The target was a bacterial outer membrane lipoprotein-sorting protein.

Target sequence: MGKADPKAAAVAQALTSAMGGQEAWERLPYVRFDFVVMKDGKETVRFRHWWDKKNGRDRVEGPDDKGRIVTAIVHLSDRKGKSFTTGVPDADSAHVQMGYERWVNDSYWFMMPFKLRDPGTRLKYSGRKKGAAGAEWDVLELTFDPGVGLTPKDHYWLYVNTKTHLLDRWDYLLQDMKGSPKSATWEGWTQVGPVRLSTLHSFEGQPVALRFENVSAPATMDESVFTEGHLRETPLLPNTPRR

Starting nanobody, numbered sequentially along the chain: QVQLVETGGGLVQPGGSLRLSCTASGFKLSFYDLRWVRQAPGKGLEWLSGIERFTGIETYADSVKGRFTISRDNAKNTLYLQMNSLQPDDTAVYFCAAFPARIGGESYSDNDEVYWGQGTQVTVSS

All structures and binding effects described here were computed, and none was measured in an experiment.

## Variant 1: R35Y and T55A

The binder's R35 (CDR1) rested against target M177, and its T55 (CDR2) against target W109, F203 and L210. With R35Y and T55A, computed binding went down sharply. Tyrosine kept the methionine contact, but alanine only grazed target V37, K39 and L210, suggesting that it was too small for this hydrophobic patch.

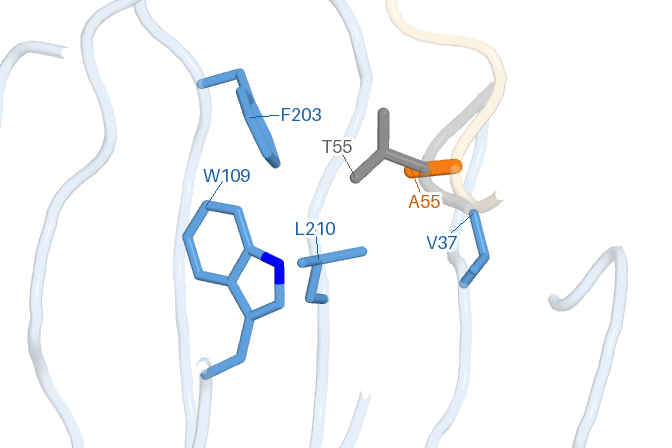
T55A beside target W109, F203 and L210, with the old side chain gray, the new orange and target residues blue. Throughout, dashed lines are the polar contacts of just the one model drawn; the text follows the consensus of the predictions, so the two can differ.

## Variant 2: E58H and S107W

E58H changed a CDR2 residue whose backbone hydrogen-bonded to target Q206, and S107W a CDR3 residue without a steady partner. The calculation strongly disfavored the pair. Histidine kept the bond and tryptophan's backbone reached target R79, while binder I57 lost target V208. These small changes did not explain the drop.

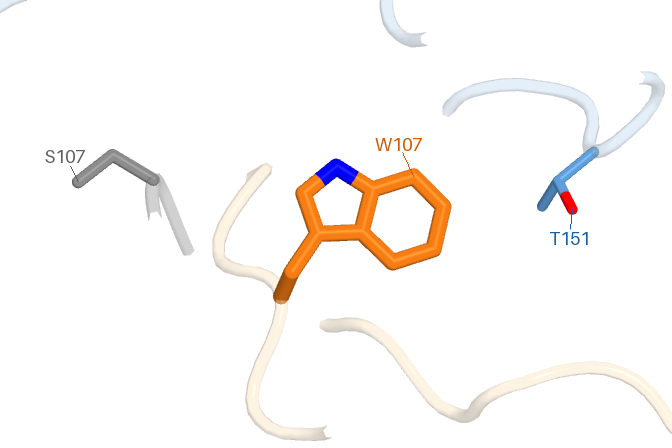
S107W near target T151, with the old binder overlaid on the new pose.

## Variant 3: E58I and I103T

E58I replaced the glutamate bonded to target Q206, and I103T a CDR3 isoleucine lying against target V104, Y108 and W109. This variant scored far below the parent sequence. It could not be placed reliably on the target, leaving the cause unclear.

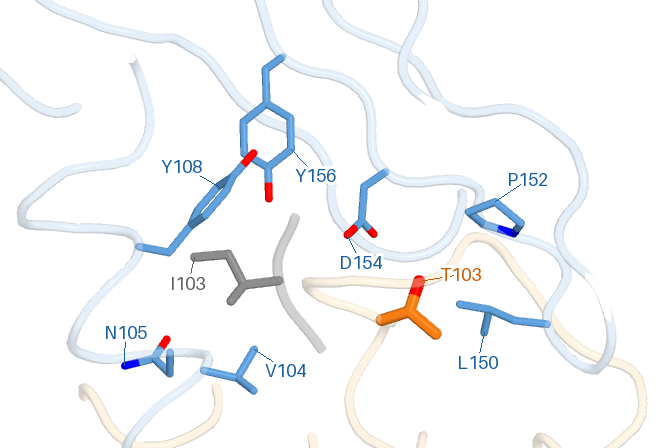
I103T overlaid on the earlier pose, near target V104, N105 and Y108.

## Variant 4: A101S and Y108L

A101S and Y108L altered CDR3 residues that only brushed target Q175 and R79, respectively. Predicted affinity was higher, and both edits entered the parent sequence. Serine remained peripheral, whereas leucine settled against target E101 and V104 and made a backbone hydrogen bond to target Q97. A closer fit along this helix probably contributed.

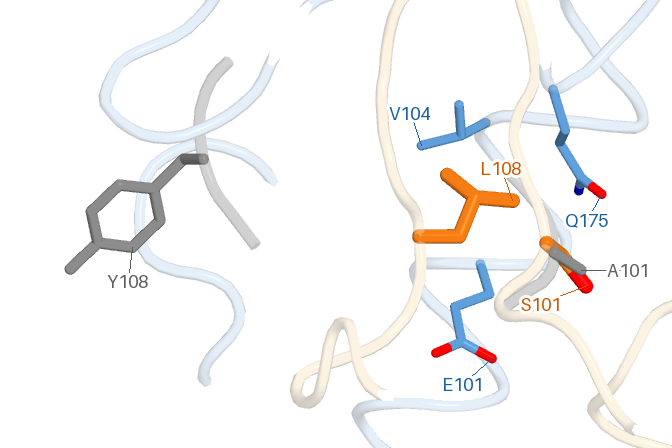
Y108L and A101S near target E101, V104 and Q175, with the old binder overlaid.

## Variant 5: F99H and L108Y

F99H replaced a residue skimming target Q175, while L108Y restored tyrosine where leucine had met the target helix. The combination came out far behind in the prediction. Histidine met target Q175 and tyrosine still reached the helix, but the binder shifted and its E58 lost a salt bridge to target K39. The larger ring may have displaced the binder.

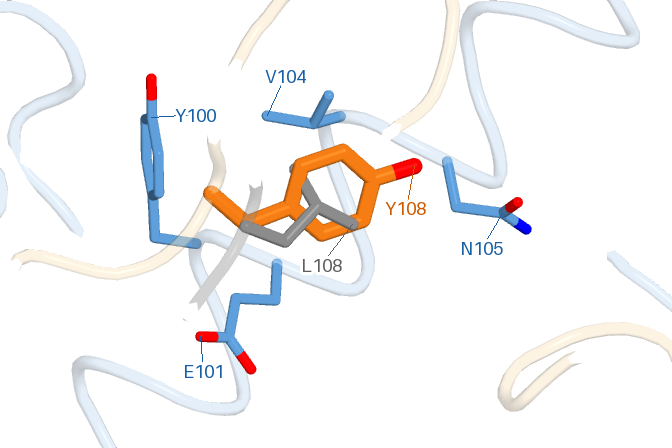
L108Y beside target Y100, E101, V104 and N105.

## Variant 6: G56L and I103T

G56L added a side chain at a CDR2 position without steady contacts, and I103T changed the residue now touching target V104, N105 and Y108. Computed binding went up, and both edits were carried forward. Leucine found a hydrophobic partner in target V37, while threonine kept its neighbors and hydrogen-bonded to target N105. Either could have helped. In hindsight, E58I looked the likelier liability in variant 3, although the parent sequences differed.

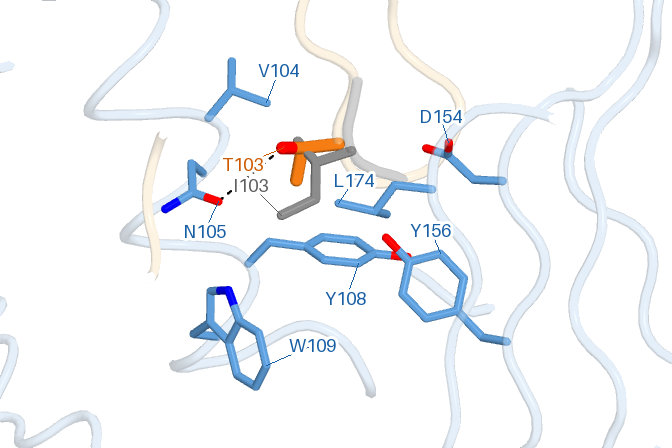
I103T among target V104, N105, Y108 and W109.

## Variant 7: K28S and T55H

K28S altered a CDR1 residue grazing target D65, and T55H the threonine against target W109, F203 and L210. The variant scored below the parent sequence. Serine hydrogen-bonded to target D65 and histidine to target N105 and W109, but binder L56 and N74 lost target V37 and D65, respectively. The new bonds apparently did not repay the lost packing.

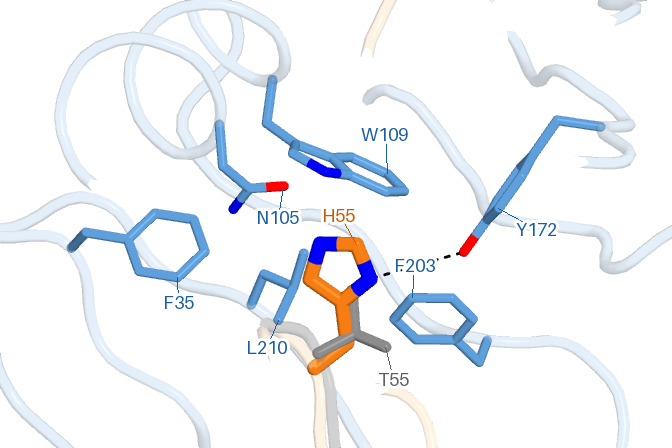
T55H among target N105, W109, F203 and L210.

## Variant 8: S101Y and G104A

S101Y enlarged a residue lightly touching target Q175. G104A added a methyl group where the binder's backbone bonded to target D154 and Y156. Predicted affinity was much lower. Alanine reached target F144 but lost the Y156 bond, and tyrosine replaced binder T103 as a hydrogen-bond partner of target N105. Added bulk at either position may have distorted CDR3.

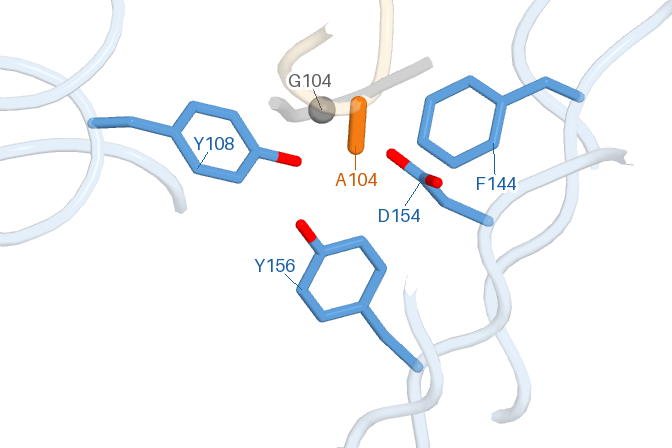
G104A beside target Y108, F144, D154 and Y156.

## Variant 9: P100T and G104E

The binder's P100 made a backbone hydrogen bond to target Q175, as its G104 did to target D154 and Y156. Together, P100T and G104E were heavily disfavored by the calculation. The binder moved, and neither new residue held a steady contact. Proline's rigidity and glycine's conformational freedom may both have helped shape the loop.

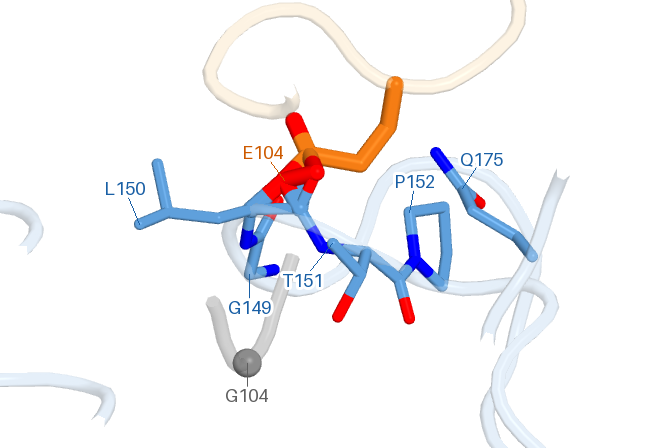
G104E near target L150, T151 and P152, with the old binder overlaid.

## Variant 10: I57L and D112N

I57L changed a residue nestled against target K182, F203 and V208, and D112N one that brushed target L150. Computed binding was essentially unchanged, so the parent sequence stayed. Leucine kept those neighbors and added target Q206, consistent with a similar hydrophobic side chain serving equally well. Asparagine remained peripheral.

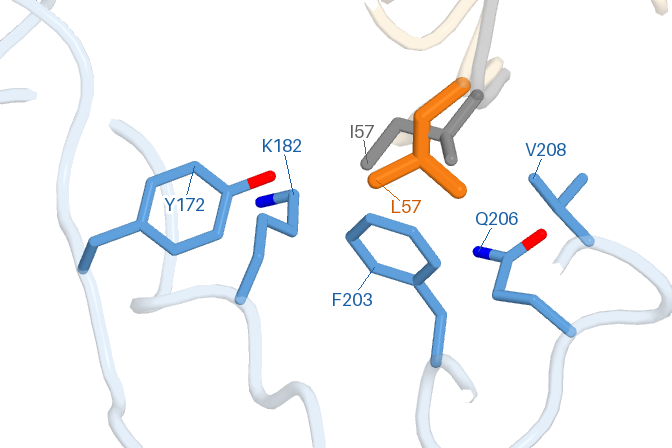
I57L among target K182, F203, Q206 and V208.

## Variant 11: R35V and R102D

R35V removed an arginine now only skimming target M177, and R102D another lying against target K153 and Q175. The pair came out about level in the prediction and was not retained. Valine stayed marginal, while aspartate sat against target D154 despite their like charges. Neither arginine appeared essential.

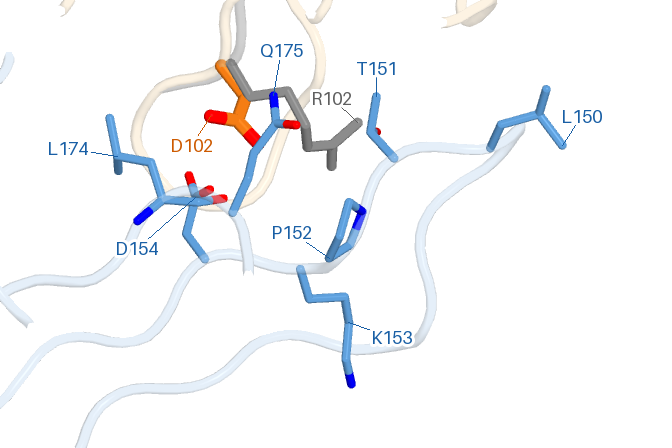
R102D near target K153, D154 and Q175.

## Variant 12: F54D and G105K

F54D replaced a CDR2 ring resting on target E101, R102 and N105, and G105K a glycine whose backbone bonded to target D154. Computed binding went down steeply. The binder docked differently, with aspartate against target W109 and Y172 and lysine lacking a steady partner. Losing the ring's packing, the glycine's bond or both may have undone the original arrangement.

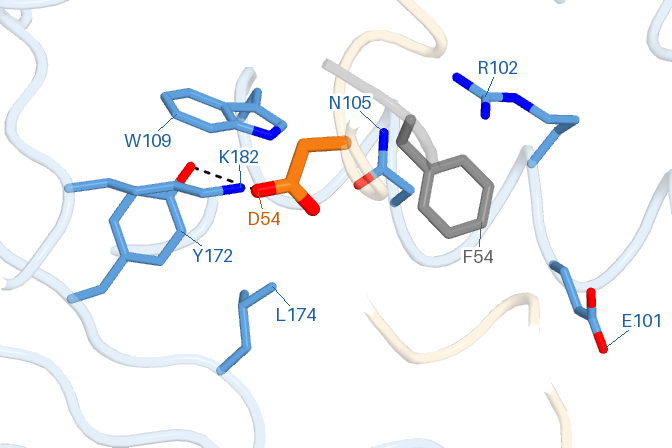
F54D with target E101, R102, N105, W109 and Y172.

## Variant 13: F54Y and T103F

F54Y added a hydroxyl to the ring on the target helix, while T103F replaced the threonine bonded to target N105. The result scored far below the parent sequence. Tyrosine lost target E101, and phenylalanine gave up the hydrogen bond and traded target V104 and Y108 for W109 and L174. One or both sites probably had little room to spare.

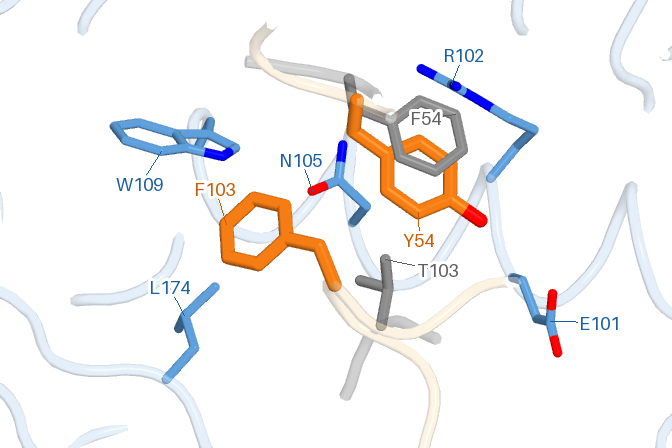
T103F and F54Y near target E101, N105, W109 and L174, with the old binder overlaid.

## Variant 14: G104W and S107W

G104W replaced the glycine bonded to target D154 and Y156, and S107W a serine grazing target R79 and L150. Predicted affinity was far lower. No reliable complex emerged, so crowding by the tryptophans remained a conjecture.

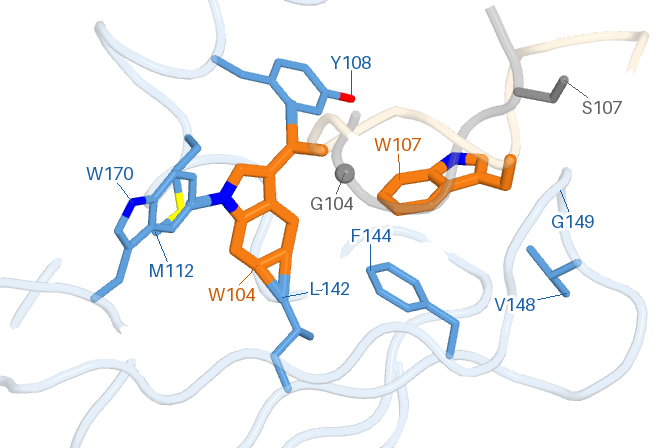
G104W and S107W with target Y108, F144 and W170.

## Variant 15: F54W and E106I

F54W enlarged the ring against target E101, R102 and N105, and E106I replaced a glutamate hydrogen-bonded to target Y100. The calculation strongly disfavored this variant. Its placement was too uncertain to show whether extra bulk or lost polarity was responsible.

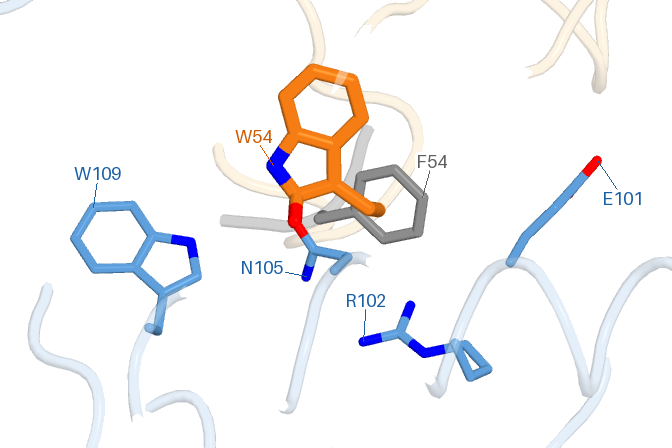
F54W with target E101, R102, N105 and W109.

## Variant 16: G104R and D112N

G104R put a long, charged side chain on the backbone bonded to target D154 and Y156, while D112N changed the aspartate brushing target L150. The pair came out far behind in the prediction. Arginine lay against target Y108 and Y156 without the backbone bonds, and the binder shifted, its E52 losing contacts with target Y172 and K182. Because D112N had been tolerated in variant 10, arginine was the likelier cause.

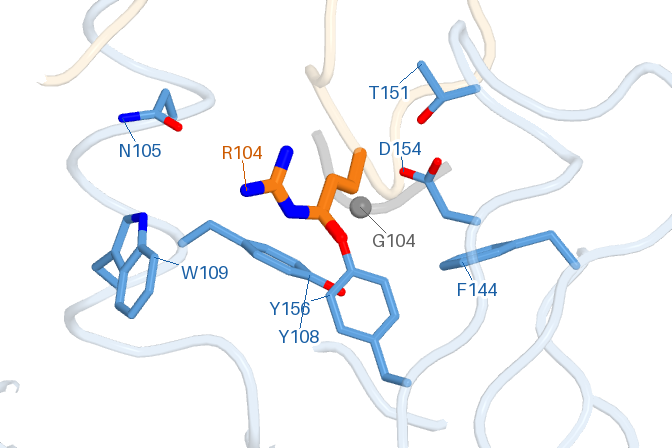
G104R among target Y108, F144, D154 and Y156.

## The resulting design

The best design was variant 6, which carried G56L, A101S, I103T and Y108L and had far higher predicted affinity than the starting nanobody.

Final sequence: QVQLVETGGGLVQPGGSLRLSCTASGFKLSFYDLRWVRQAPGKGLEWLSGIERFTLIETYADSVKGRFTISRDNAKNTLYLQMNSLQPDDTAVYFCAAFPSRTGGESLSDNDEVYWGQGTQVTVSS

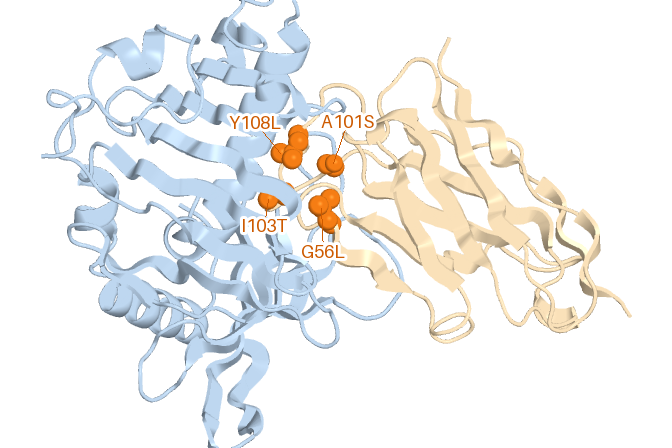
The final complex, with the target pale blue, the binder pale orange and side chains that differ from the start as orange spheres.

The predictions favored an interface carried by CDR2 and CDR3, although paired edits left individual contributions uncertain. In CDR2, they favored phenylalanine at 54 against the target helix, threonine at 55 on the hydrophobic patch, leucine at 56 beside target V37, and isoleucine or leucine at 57. Binder E52, R53 and E58 supplied salt bridges to target K182, E101 and K39, respectively.

In CDR3, the favored arrangement had proline at 100, a small hydrogen-bonding threonine at 103, leucine at 108, and glycines at 104 and 105 presenting their backbones to target D154. Binder positions 102 and 112 tolerated change. The predictions argued against replacing the phenylalanine at 54, against aromatic rings at 103 or 108 and, most consistently, against adding a side chain at 104.